The target, an ASCH domain protein from Bacilli: MNERKTHELKILPEYFTAVASGIKRFEIRKNDRGYNVGDILRLNEYENGKYTGNVHVVEITYITDYAQQDNFVVLGIK

The starting antibody Fv, numbered sequentially along each chain: VH: EVQLVQSGAEVKKPGESLKISCKGSGYTFTKYDIGWVRQMPGKGLEWMGDIYPKYSQKYYSEKFKVQVTISADKSISTAYLQWSSLKASDTAMYYCARNTLVGTTPLAYWGQGTLVTVSS VL: DIVMTQTPLSLSVTPGQPASISCRSSQSLLDILGIQELHWYLQKPGQSPQLLIYEAKYRFEGVPDRFSGSGSGTDFTLKISRVEAEDVGVYYCMQSVERPYTFGQGTKVEIK

Every structure and outcome here was computed, and none was measured.

## Round 1

After replacing heavy Gln57 to Asp, heavy Gly103 to Asp, light Ile32 to Val and light Glu98 to Asp, the binder showed a predicted gain in affinity over the starting design.

Heavy Gly103 had made no lasting contact, whereas Asp lay against target Leu9 and formed backbone hydrogen bonds with Lys10. Heavy Asp57 gave up target Arg33 for a salt bridge to Lys5. Light Val32 kept target Ile28 but lost Phe72, and light Asp98 still paired with target Lys30. Anchoring CDR-H3 plausibly helped, though no replacement was tested alone. This became the running best.

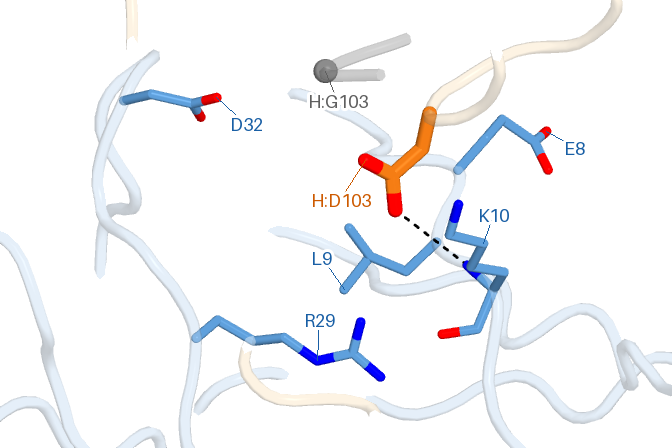
Heavy Gly103 to Asp beside target Glu8, Leu9 and Lys10, with the old side chain gray, the new one orange and target residues blue. These views use one predicted model apiece and draw its polar contacts as dashes; a bond that most other predictions lack is treated as absent in the text.

## Round 2

Following heavy Tyr52 to Phe, heavy Asp103 to Thr and light Leu33 to Met, the binder was predicted to bind less tightly.

Heavy Thr103 let go of target Leu9 and Lys10, and heavy Phe52 lost a faint contact with target Arg33. Light Met33 shifted from target Lys10 to Ile11, Leu12 and Tyr15, which apparently did not compensate.

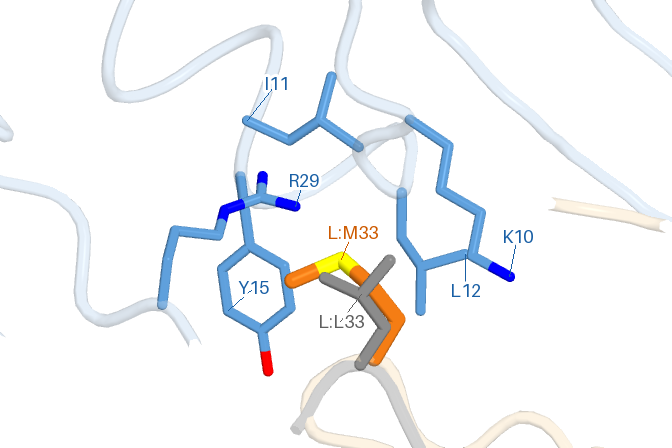
Light Leu33 to Met, with target Lys10, Ile11, Leu12 and Tyr15.

## Round 3

With heavy Asp103 to Phe and light Asp31, Glu37 and Tyr54 each to Gln, modelled affinity sank far below the running best.

The variant could not be placed reliably, so we know only what the old residues did. Heavy Asp103 and light Glu37 had held target Lys10, light Asp31 had grazed it, and light Tyr54 had bonded to target Gly49. Stripping acids from around a lysine was probably costly.

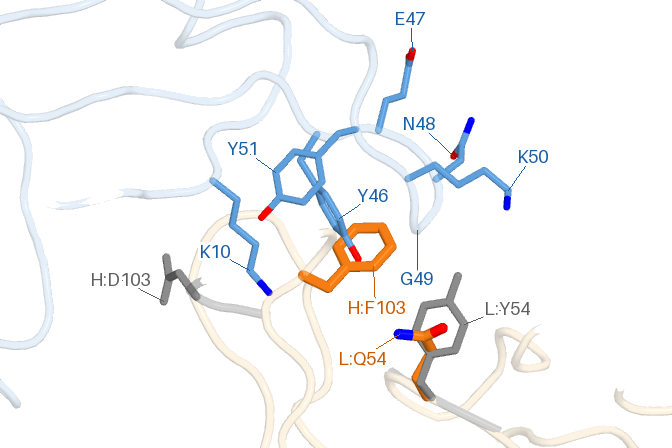
Heavy Asp103 to Phe and light Tyr54 to Gln, laid onto the earlier pose near target Lys10 and Gly49.

## Round 4

The variant with heavy Asp33 to Thr, Asp57 to Ser and Leu101 to Phe was set against the running best, and its computed binding was inferior.

Salt bridges disappeared between heavy 33 and target Arg33, heavy 57 and target Lys5, and light Arg99 and target Asp32, although heavy Asp103 gained one to target Arg33. Heavy Phe101 simply rested on target Tyr51, as Leu had.

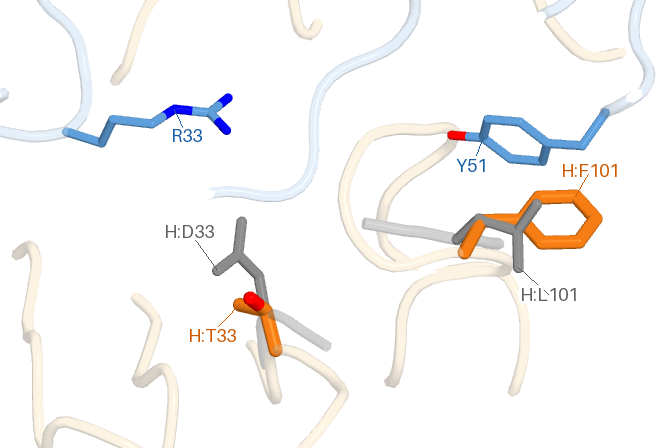
Heavy Leu101 to Phe and Asp33 to Thr, with target Arg33 and Tyr51.

## Round 5

After heavy Asp33 to Tyr, Val102 to Pro, Thr104 to Ile and Thr105 to Lys, the binder showed a predicted gain in affinity and became the running best.

Heavy Pro102 kept target Glu8 and added a backbone hydrogen bond to Tyr51, perhaps by stiffening the loop. The greasier heavy Ile104 reached target Tyr46 as well as Tyr51.

Notice how the charges changed partners. Heavy Lys105 took over the salt bridge to target Asp32 from light Arg99, despite sitting near target Arg33. That arginine lost heavy Asp33 and paired with heavy Asp103.

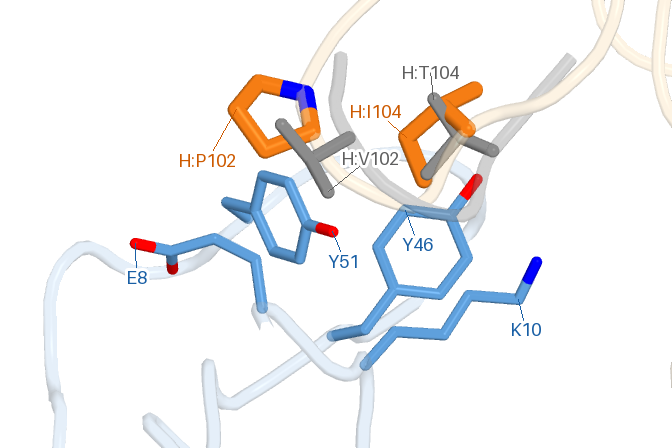
Heavy Thr104 to Ile and Val102 to Pro, with target Glu8, Tyr46 and Tyr51.

## Round 6

Following heavy Tyr55 to Thr, heavy Asp103 to Pro, light Leu33 to Ile and light Tyr58 to Thr, the binder was expected to bind far less tightly.

No trustworthy pose emerged. The tyrosines had covered target Glu3, Lys5, Asn48 and Gly49. Proline has neither a charge nor a backbone NH, so it probably could not reproduce the bonds of heavy Asp103.

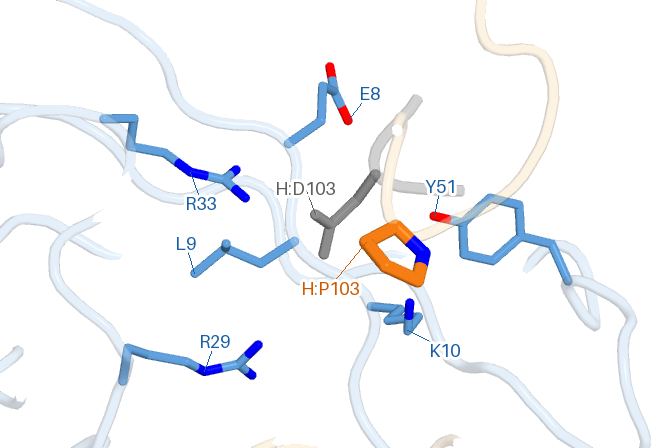
Heavy Asp103 to Pro, laid onto the earlier pose near target Lys10 and Arg33.

## Round 7

With heavy Tyr59 to Asp, light Tyr54 to Asp and light Arg99 to Lys, predicted affinity fell far below the running best.

None of the new residues held the target. Light Tyr54, a framework residue, had lain against target Gly49 and bonded to its backbone, and Asp was presumably too short. The bond from light 99 to target Asp32 went too, as did backbone bonds from heavy Pro102 and Asp103.

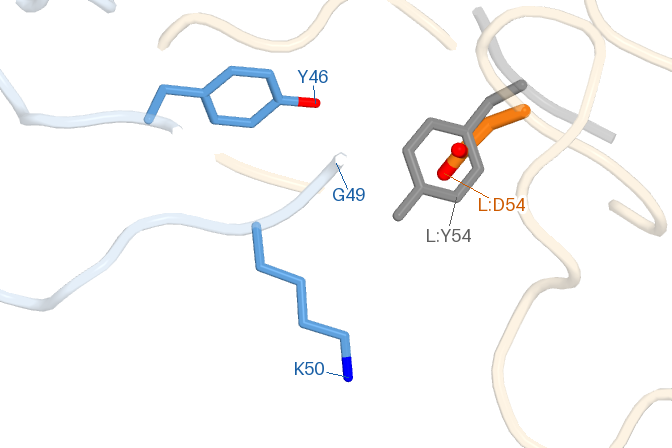
Light Tyr54 to Asp, with target Tyr46, Gly49 and Lys50.

## Round 8

Set against the running best, the variant with heavy Lys105 to Glu and light Leu33 to Glu, Tyr58 to Ser and Val97 to Trp was far inferior in modelled binding.

Reversing the charge at heavy 105 broke its bridge to target Asp32. Light Glu33 paired with target Arg29 but approached the like-charged Glu27, and light Ser58 only brushed target Gly49. Light Trp97 added packing on target Lys30 and Phe72, while CDR-H3 lost contacts with Glu8, Leu9 and Tyr51.

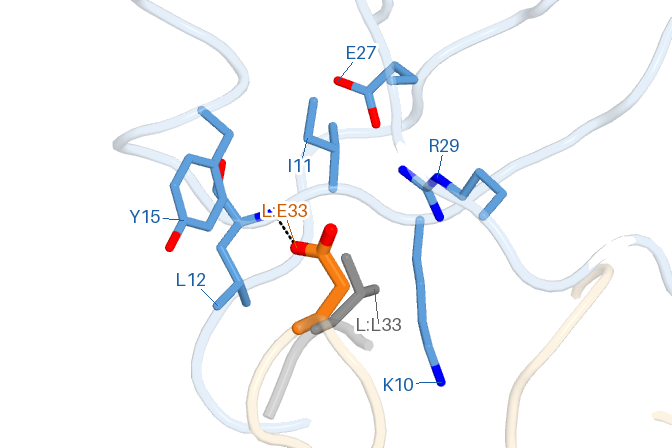
Light Leu33 to Glu, with target Leu12, Glu27 and Arg29.

## Round 9

After heavy Asp57 to Lys, heavy Asp103 to His and light Tyr58 to Gly, the binder showed a large predicted loss in affinity.

The pose was too uncertain to read. We can suspect that heavy Lys57 repelled target Lys5, that heavy His103 could not pair with target Arg33, and that light Gly58 left target Asn48 uncovered.

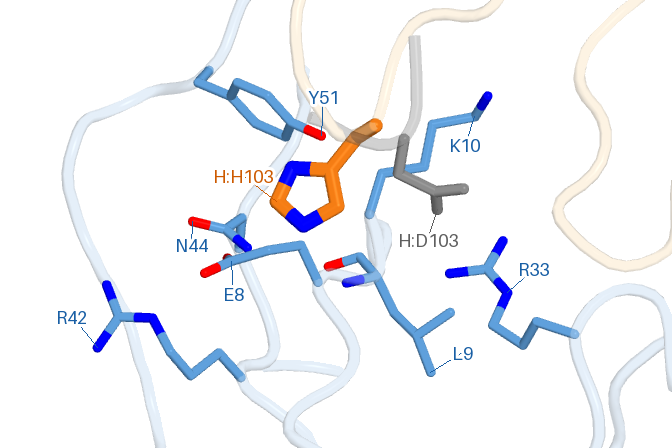
Heavy Asp103 to His, laid onto the earlier pose near target Glu8, Lys10 and Arg33.

## Round 10

Following heavy Tyr55 to Val and light Tyr58 to His, Asp98 to Ser and Arg99 to Glu, the binder was computed to bind far less tightly.

Light His58 preserved the packing on target Asn48 and Gly49, but heavy Val55 scarcely reached target Glu3. Light Ser98 reduced the salt bridge with target Lys30 to a hydrogen bond. Light Glu99 paired with target Arg33 while nearing the acidic Asp32, and heavy Asp103 and Lys105 lost their bridges to those residues.

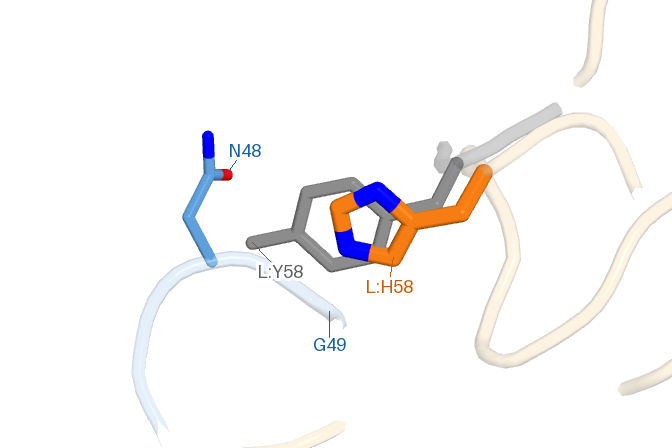
Light Tyr58 to His, with target Asn48 and Gly49.

## Round 11

With heavy Tyr55 to Ala and light Ile35 to Val, Tyr54 to Ser and Val97 to Leu, expected affinity dropped far below the running best.

Heavy Ala55 lost target Glu3, Lys5 and Thr6, light Ser54 lost target Gly49, and light Val35 withdrew from target Tyr46. Light Leu97 kept its backbone bond to target Lys30, so the shortened side chains seemed the likelier cause.

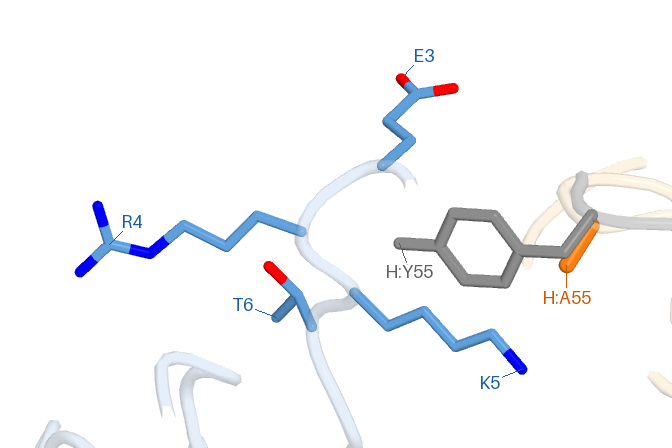
Heavy Tyr55 to Ala, with target Glu3, Lys5 and Thr6.

## Round 12

The variant with heavy Tyr33 to Asp, Tyr59 to Asn and Pro102 to Lys was compared with the running best, and its predicted binding was far inferior.

Restoring heavy Asp33 did not restore its bridge to target Arg33, and heavy Asn59 lost its faint contacts. Heavy Lys102 bonded to target Asn44 but lacked the backbone bond to Tyr51 and brought positive charge near Arg42, possibly unsettling the loop.

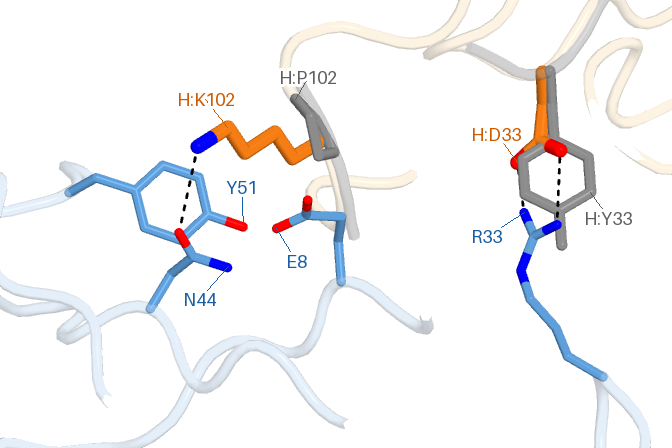
Heavy Pro102 to Lys and Tyr33 to Asp, with target Arg33, Asn44 and Tyr51.

## Round 13

After heavy Asn99 to Gln, light Leu30 to Val and light Gln36 to Asn, the binder showed a modelled gain in affinity and became the running best.

None of these positions held the target before or after. Heavy Asp103 gained packing on target Lys10, which might reflect subtly reshaped loops, but the contacts did not really explain the result.

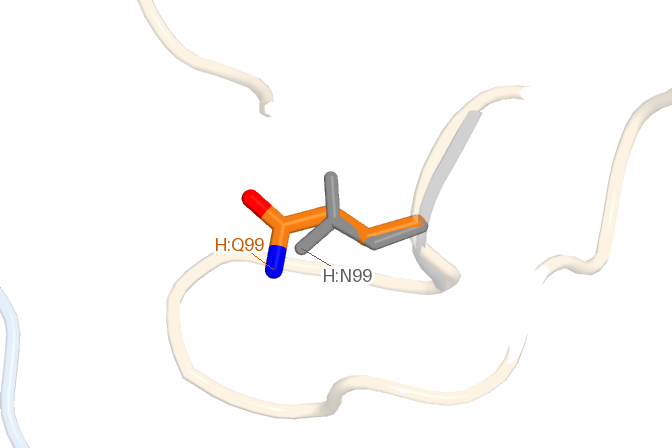
Heavy Asn99 to Gln, with no target residue close enough to draw.

## Round 14

Following heavy Asp103 to Glu, heavy Lys105 to Tyr, light Leu33 to Phe and light Arg99 to Tyr, the binder was predicted to bind far less tightly.

Heavy Glu103, just one carbon longer, paired with target Arg29 instead of Arg33 and lost a backbone bond to Lys10. Heavy Tyr105 gave up target Asp32. Light Tyr99 leaned on that aspartate and light Phe33 spread across more of the target, but light Val32 and Ile35 lost packing, perhaps through crowding.

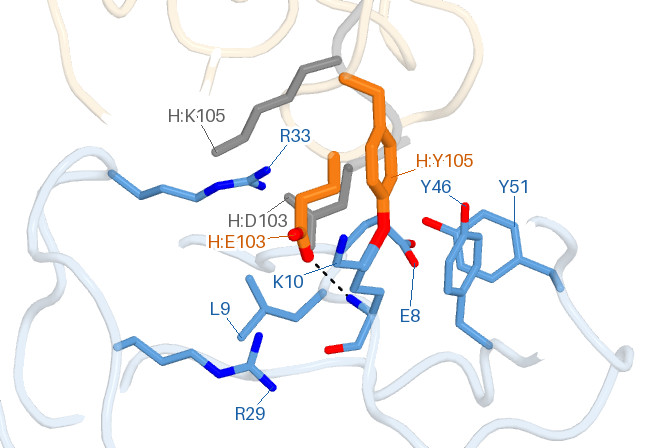
Heavy Asp103 to Glu and Lys105 to Tyr, with target Lys10, Arg29 and Arg33.

## Round 15

With heavy Tyr33 to Lys, heavy Tyr59 to Arg, light Glu55 to Arg and light Arg99 to Ile, computed affinity sank far below the running best.

There was no dependable pose, but repulsion was plausible. Light Glu55 had paired with target Lys10, both heavy tyrosines had bordered target Arg33, and all three positions were now positive.

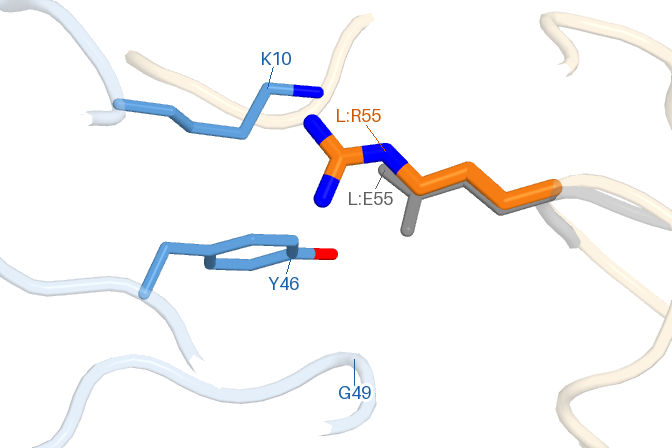
Light Glu55 to Arg, laid onto the earlier pose near target Lys10 and Tyr46.

## The final design

The overall best carried the replacements of rounds 1, 5 and 13, with a confidently modelled interface and far better predicted binding than the start: VH: EVQLVQSGAEVKKPGESLKISCKGSGYTFTKYYIGWVRQMPGKGLEWMGDIYPKYSDKYYSEKFKVQVTISADKSISTAYLQWSSLKASDTAMYYCARQTLPDIKPLAYWGQGTLVTVSS VL: DIVMTQTPLSLSVTPGQPASISCRSSQSLVDVLGINELHWYLQKPGQSPQLLIYEAKYRFEGVPDRFSGSGSGTDFTLKISRVEAEDVGVYYCMQSVDRPYTFGQGTKVEIK

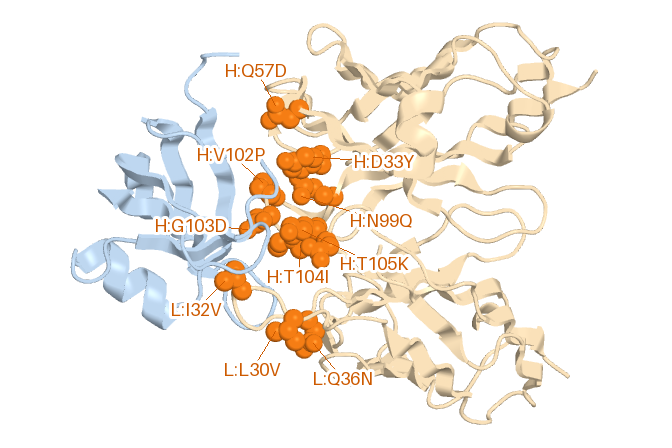
The final complex, with the target pale blue, the binder pale orange and side chains that differ from the start as orange spheres.

So what did this target want? Replacements always came in groups, so the lessons for single positions are inferences.

The predictions favored a CDR-H3 fastened to target Glu8 through Lys10 by Asp at heavy 103, with nonpolar heavy Leu101, Pro102 and Ile104 around target Tyr51. They favored matched charges: light Glu37 and Glu55 for target Lys10, heavy Asp57 for target Lys5, light Asp98 for target Lys30, and heavy Lys105 for target Asp32. They also favored tyrosines at heavy 55, light 54 and light 58, and modest aliphatic side chains at light 32, 33 and 35.

They disfavored variants that replaced heavy Asp103, even with Glu, trimmed those tyrosines or reversed the paired charges, and extra packing elsewhere never made up the difference.